# Side-chain edits in a minibinder against TerB

The target is the tellurite resistance protein TerB from Jannaschia aquimarina, or possibly one domain of it.

Target sequence: MGKDSSIDTNDATAVLGADRERACALLGPALLAMAADGATRESERRKLGNLLTANPLFLRIGPDATQDCVARASAEIAAGGAERVLDRLTNQPPDLRETAIAMALFVAAADGTFCDQEHEVLASLAIRLDVSPERYNAIADVITVLYRA

Starting binder sequence: SLWVKDKELAKRLFKNMLDALHAALVDYEEKLAASGDGEDEDALFDEYQRAVRRIIREFVRAYRRARAQ

The two are predicted to dock like this:
Amino acid sequence: MGKDSSIDTNDATAVLGADRERACALLGPALLAMAADGATRESERRKLGNLLTANPLFLRIGPDATQDCVARASAEIAAGGAERVLDRLTNQPPDLRETAIAMALFVAAADGTFCDQEHEVLASLAIRLDVSPERYNAIADVITVLYRA
Amino acid sequence: SLWVKDKELAKRLFKNMLDALHAALVDYEEKLAASGDGEDEDALFDEYQRAVRRIIREFVRAYRRARAQ
Repeated sequence: MGKDSSIDTNDATAVLGADRERACALLGPALLAMAADGATRESERRKLGNLLTANPLFLRIGPDATQDCVARASAEIAAGGAERVLDRLTNQPPDLRETAIAMALFVAAADGTFCDQEHEVLASLAIRLDVSPERYNAIADVITVLYRA
Repeated sequence: SLWVKDKELAKRLFKNMLDALHAALVDYEEKLAASGDGEDEDALFDEYQRAVRRIIREFVRAYRRARAQ
């Protein structure tokens, strides 16, 4: 029994557990958008990796927990649990749902372009998550601006 | 970038697309498992990718129809 059990350790564990739960929920829409192409493009994989290495939430939980979240969400989607993956976000604050849509849009804008069909898929994701058209358009505009010049 | 006003229809179309994509994945996995020593893996994957593209095209058509009313 060499484990420390201080109050600070319990608070840190609870905070990390909550962060892990939020991180796993955030990954769902981006992973679904990538899976909907039937094969994940290398540019999408690279963009997801960039998000995960620079985002404060994923930095706080660390690379092992991040990889675990990606693996679990991907496996659940492959097992037919896509709706369950998305349901994790419906129990989260609206701001988190907007972040998830931003992540999906960022990944889907591989090589700086959206194909016509991606707009309908991404808009449907936003509708499924109760993200308003105004917020969706604002987020998509920022992503478009990122890839100009 | 037109929005579908009937949100319940849009959610239903999206769910139907997700279900079809999963069925396509299961079909691919079953065929891959049945193919023996991994022969025809590239052909099976190509077939799966074509199925995915068809499912997405059908979803997009339905979505655009719902947007136009």

The site is mostly helical. The target helix spanning D116 to R128 offers acidic E120, polar S124 and hydrophobic V121, L125 and I127, followed by a loop bearing D130. Neighbouring patches surround target A36 and G38, and target A78 to L86. The 69-residue binder meets this surface with its N-terminal loop and two helices.

All structures and outcomes here are computed rather than measured, so effects on binding are plausible estimates at best.

## Helix 2 and the outlying part of helix 1

The first design changes F to H at position 59, in binder helix 2, and computed binding goes up relative to the start. F59 rests against target E120, V121 and S124, whereas H59 trades that packing for a hydrogen bond to S124. A polar ring may suit the serine hydroxyl better than a purely hydrophobic one does. The edit is carried forward.

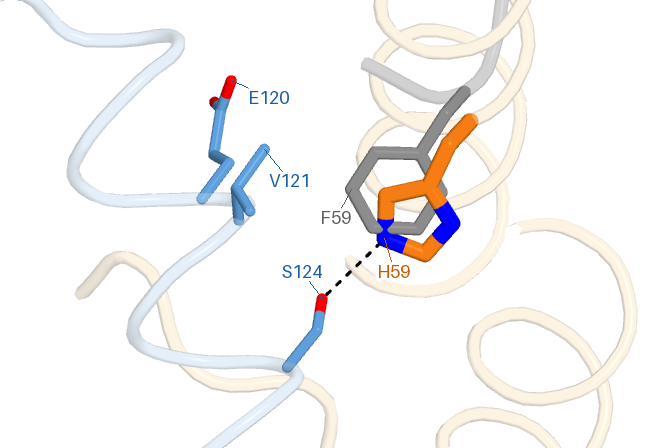
F to H at position 59, with the old side chain in gray, the new one in orange, and target E120, V121 and S124 in blue. Dashes in these pictures mark polar contacts in a single prediction; only those that persist from model to model count as bonds in the text.

Changing S to A at position 35, in binder helix 1, is predicted to be harmless, with no clear gain. Neither residue makes lasting contact with the target, so the hydroxyl appears to add nothing to the interface. The best design so far keeps S35.

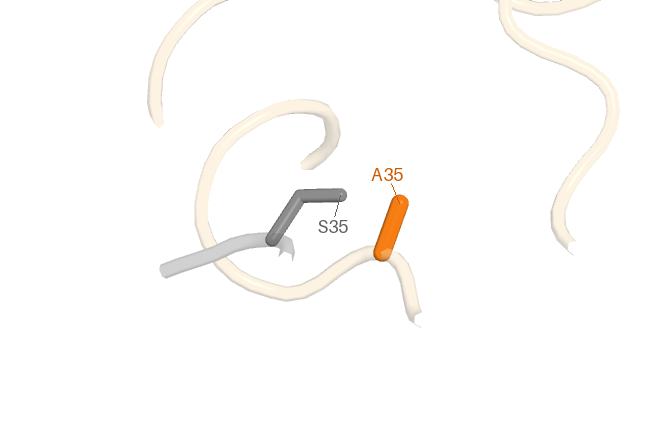
S to A at position 35, with no target residue near enough to be drawn.

With R to L at position 64, in helix 2, the design severely underperforms in silico. R64 lies against target E120 and forms a salt bridge with it; with leucine, the binder cannot be placed reliably. Loss of the charge pair is a likely cause, since leucine offers a carboxylate no partner. R64 stays.

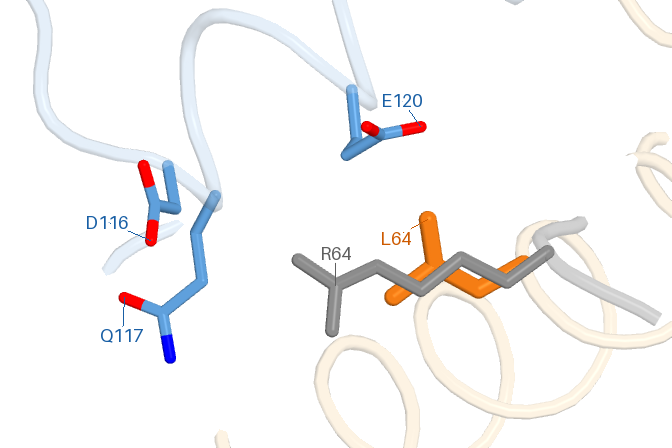
R to L at position 64, beside target D116, Q117 and E120.

## The binder's ends and the contact with target D130

An edit of L to A at position 2, in the N-terminal loop, is predicted to be helpful. L2 touches target H119, while A2 has no persistent partner, and binder Y63 also loses its packing against target S124. These lost contacts do not explain the gain. A2 joins H59 in the best design so far.

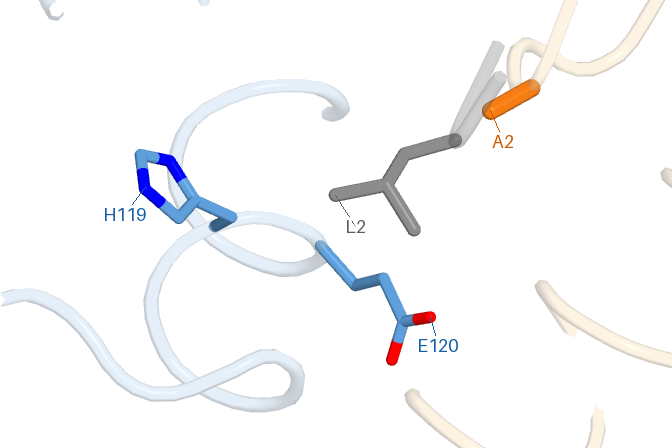
L to A at position 2, with target H119 and E120.

Computed binding falls sharply on changing K to F at position 11, in helix 1. Both side chains lie against target I127 and R128, but only lysine forms a salt bridge with target D130. In the variant, binder K7 pairs with D130, and binder I56 and V60 gain packing against target V121 and E120, respectively. These additions apparently cannot replace a positive charge at position 11, and the edit is dropped.

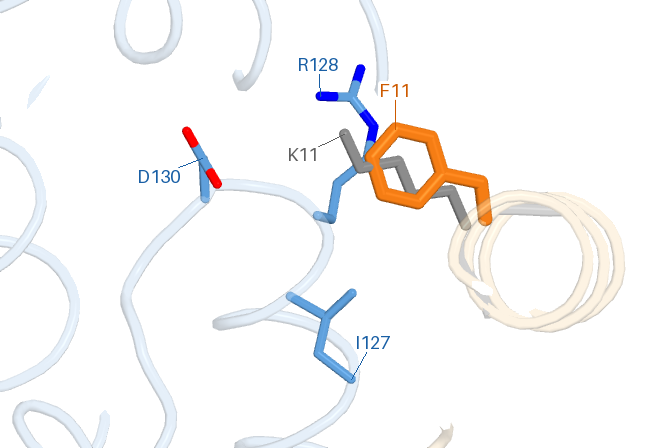
K to F at position 11, alongside target I127, R128 and D130.

Changing A to R at position 68, near the end of helix 2, leaves computed binding about level. Neither side chain engages the target steadily, so the added charge seems to find no partner. A68 is retained.

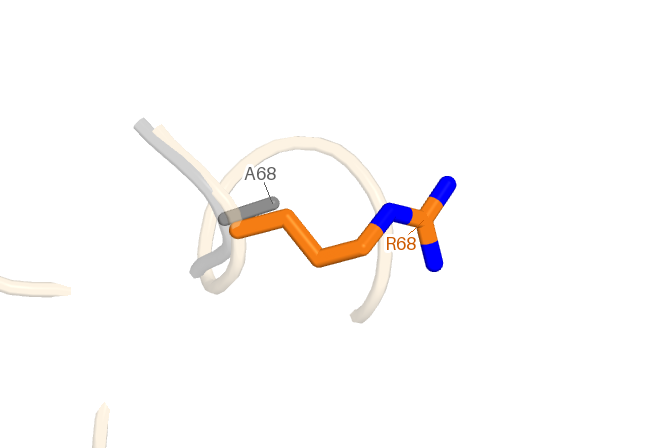
A to R at position 68, where no target residue is close enough to show.

The design with R to A at position 67, also in helix 2, outperforms the best design so far in silico. Alanine gives up a salt bridge to target E120 and makes no stable contact of its own. Elsewhere, binder S1 settles against target H119, the backbone of binder A2 hydrogen-bonds to that histidine, and binder M17 meets target V121, while binder W3 loses contact with target A126. R67 may be redundant because binder R64 already pairs with E120, though the source of the gain is uncertain. A67 is carried forward.

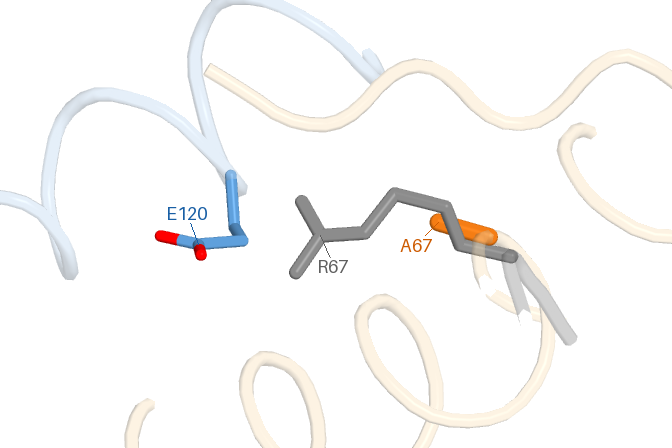
R to A at position 67, shown with target E120.

## Helix 1 against target A82 and I127

Changing L to D at position 18 is predicted to be very harmful. L18 sits against target A82, and the aspartate variant has no dependable bound arrangement. A short, charged side chain probably pays heavily for shedding water at this nonpolar contact. The edit is discarded.

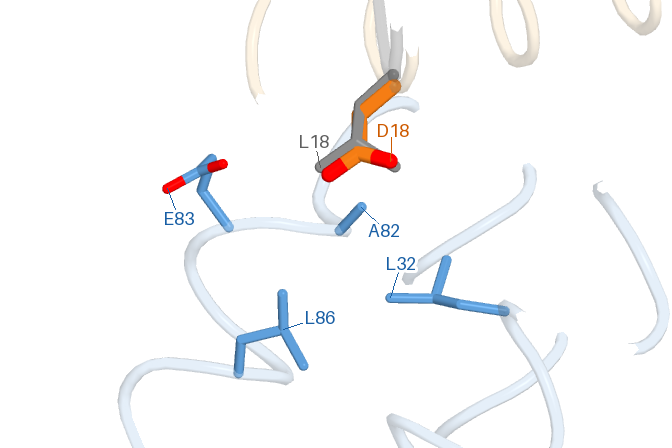
L to D at position 18, laid onto the earlier design's pose, with target L32, A82, E83 and L86.

The next design changes L to K at position 18, and computed binding drops steeply. Again, a complex with leucine against target A82 gives way to one that cannot be modelled confidently. Neither charge is tolerated, despite lysine's longer aliphatic stem and the nearby target E83, which suggests a need for a hydrophobic residue. L18 stays.

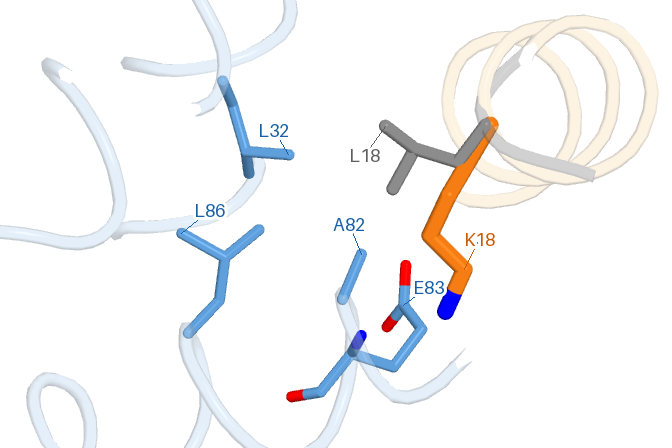
L to K at position 18, superimposed on the earlier design's pose, with target L32, A82, E83 and L86.

With A to Y at position 10, the design underperforms by a wide margin in silico. The methyl group of A10 meets target I127, whereas tyrosine leaves the binder's placement uncertain. The helices plausibly approach too closely here to admit an aromatic ring, and alanine is kept.

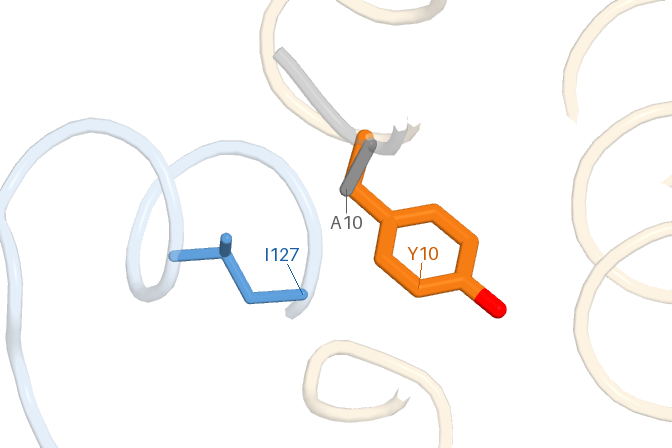
A to Y at position 10, overlaid on the earlier design's pose, next to target I127.

## Helix 2 from target G38 to A123

An edit of Q to S at position 49 is predicted to be neutral. Q49 lies against target G38 and hydrogen-bonds to its backbone, while the shorter serine only grazes target A39. That bond seems to contribute little, perhaps because water can replace it. The best design so far is unchanged.

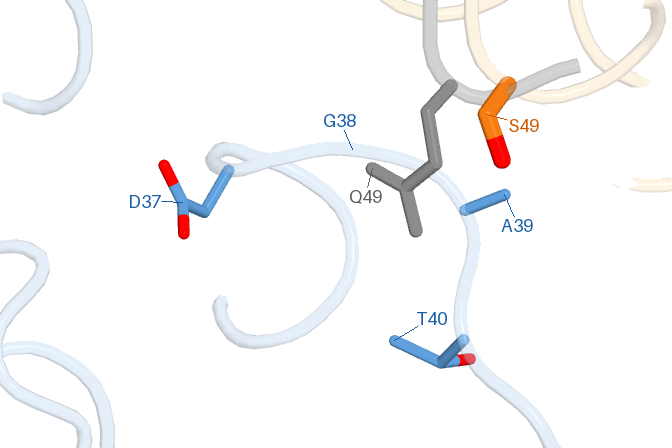
Q to S at position 49, with target D37, G38, A39 and T40.

Changing Q to E at position 49 hardly moves computed binding. Glutamate loses the contacts with target G38 and leans on target A39 instead. Together with the serine result, this suggests a position tolerant of different polar side chains. Q49 remains.

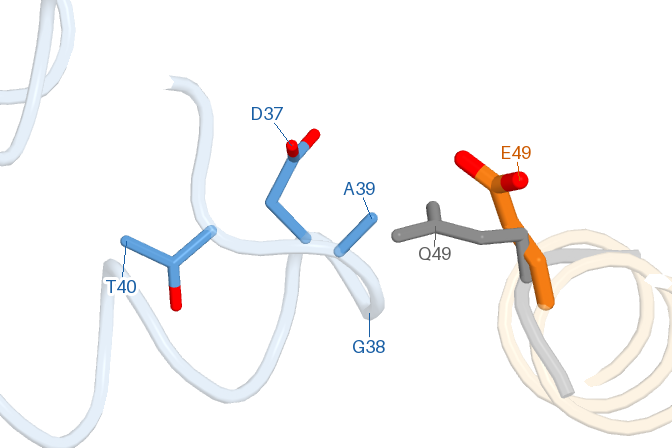
Q to E at position 49, near target D37, G38, A39 and T40.

The edit of R to Y at position 53 is predicted to be strongly harmful. R53 has no consistent target contact, yet the tyrosine variant cannot be positioned with confidence. The contacts leave this result unexplained, and arginine is retained.

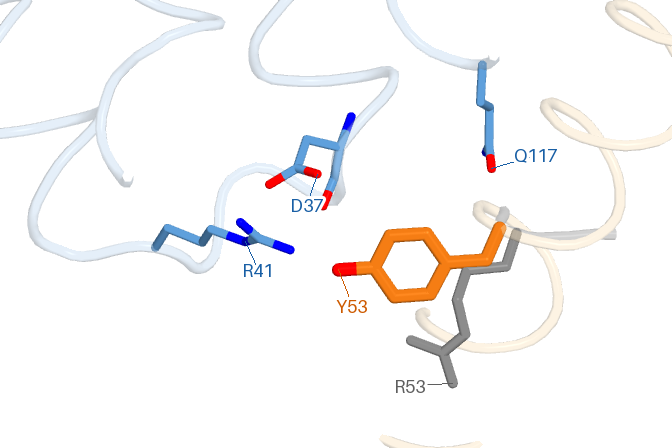
R to Y at position 53, laid onto the earlier design's pose, with target D37, R41 and Q117.

On changing Y to L at position 63, computed binding goes down substantially. Y63 lies across target E120 and A123, whereas leucine meets target S124. Binder L18 gains contact with target E83, but binder S1 and A2 release target H119, and binder I56 leaves target A36. The broad ring may seat the binder in a way that branched leucine cannot. Y63 is kept.

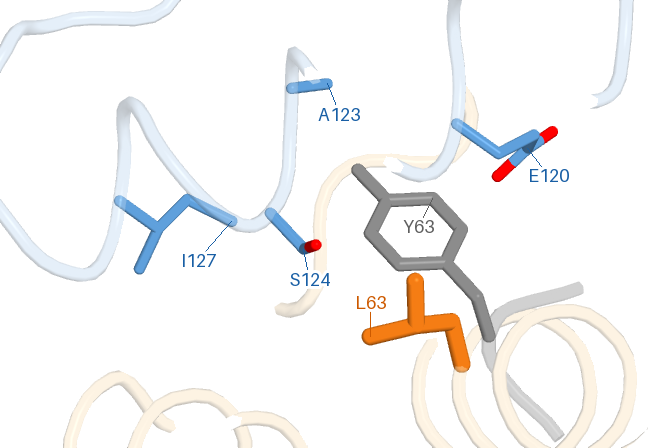
Y to L at position 63, facing target E120, A123, S124 and I127.

The design with V to Q at position 52 roughly matches the best design so far in silico. Valine only brushes target A35, A36 and G38; glutamine hydrogen-bonds to the A35 backbone and rests on G38. Binder I56 meanwhile loses its packing with target V121, which may offset the new bond. The edit is not adopted.

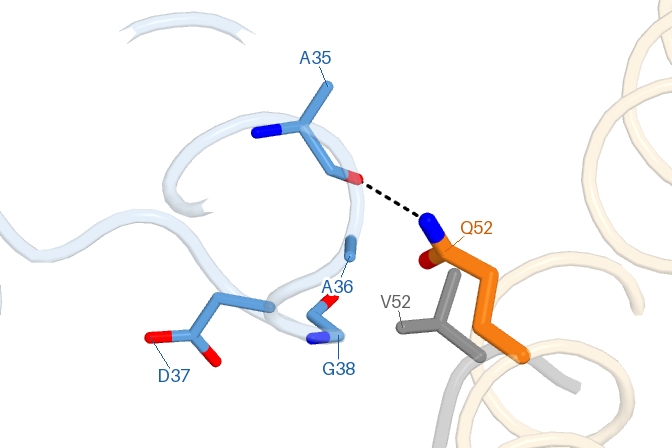
V to Q at position 52, with target A35, A36, D37 and G38.

## Along the target helix from H119 to I127

Changing A to E at position 2, in the binder's N-terminal loop, is predicted to be harmless but no improvement. The backbone hydrogen bond to target H119 disappears, as does the contact of binder S1 with that residue, and glutamate finds no regular partner. These terminal contacts therefore appear dispensable. A2 stays.

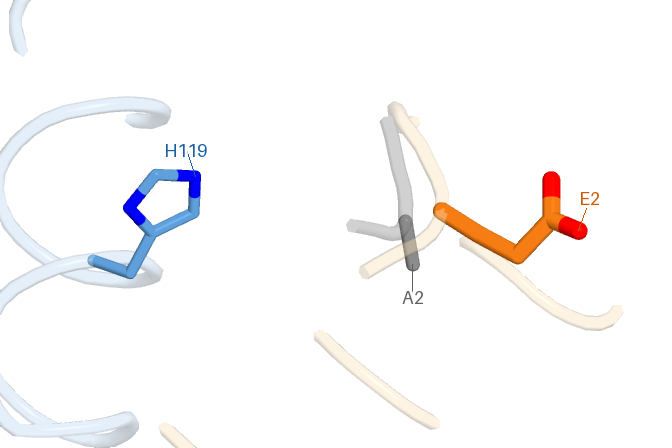
A to E at position 2, shown with target H119.

With R to Q at position 64, in helix 2, computed binding falls markedly. Arginine's packing and salt bridge with target E120 shrink to a glancing touch. Binder Y63 shifts from target A123 to S124 and I127, and the N-terminal contacts with target H119 vanish. Since polar glutamine and nonpolar leucine both fare poorly, arginine's charge and reach probably matter. R64 is retained.

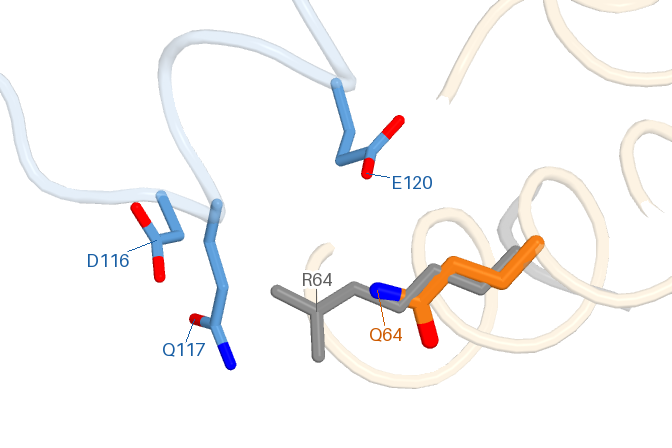
R to Q at position 64, beside target D116, Q117 and E120.

An edit of K to Q at position 7, in helix 1, leaves computed binding essentially unchanged. Both residues lie against target I127, and binder F45 gains a contact with target R41. Position 7 seems to contribute through its aliphatic stem more than its charge. K7 is kept.

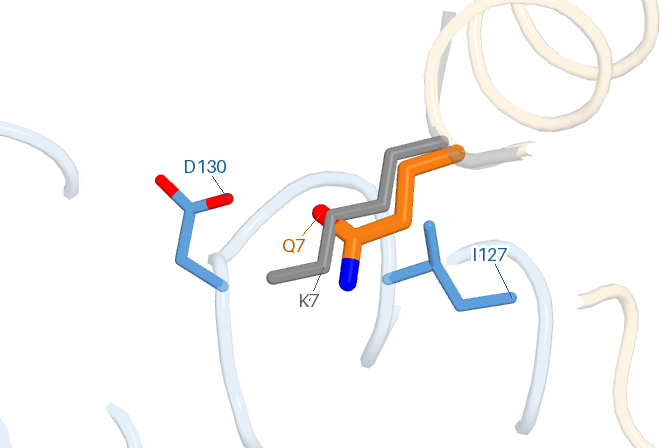
K to Q at position 7, with target I127 and D130.

## The whole interface

The best design overall combines F to H at position 59, L to A at position 2 and R to A at position 67. It far outperforms the starting design in silico, and its interface is predicted with confidence.

Final binder sequence: SAWVKDKELAKRLFKNMLDALHAALVDYEEKLAASGDGEDEDALFDEYQRAVRRIIREHVRAYRRAAAQ

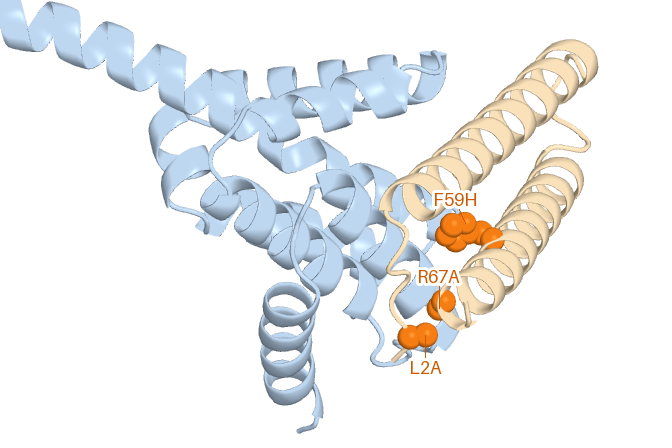
The final complex, with the target in pale blue, the binder in pale orange and the edited side chains A2, H59 and A67 as orange spheres.

The predictions favor a largely hydrophobic face with well-placed polar partners. On the binder, these are histidine at 59 for target S124, arginine at 64 for target E120 and lysine at 11 for target D130. For packing, they favor a small residue at 10, a hydrophobic one at 18 and tyrosine over leucine at 63. Binder W3, F14, M17, L21, H22, L25, I56 and V60 supply much of the remaining modelled interface, although their preferences are untested.

The computed results argue against neutralizing binder K11 or R64, placing a charge at 18, or introducing tyrosine at 10 or 53. They prefer alanine to leucine at 2 and to arginine at 67, and tolerate the edits tried at 7, 35, 49, 52 and 68. A contact alone is a poor guide to a residue's worth: binder R64 and R67 both start out paired with target E120, yet the predictions favor keeping only R64.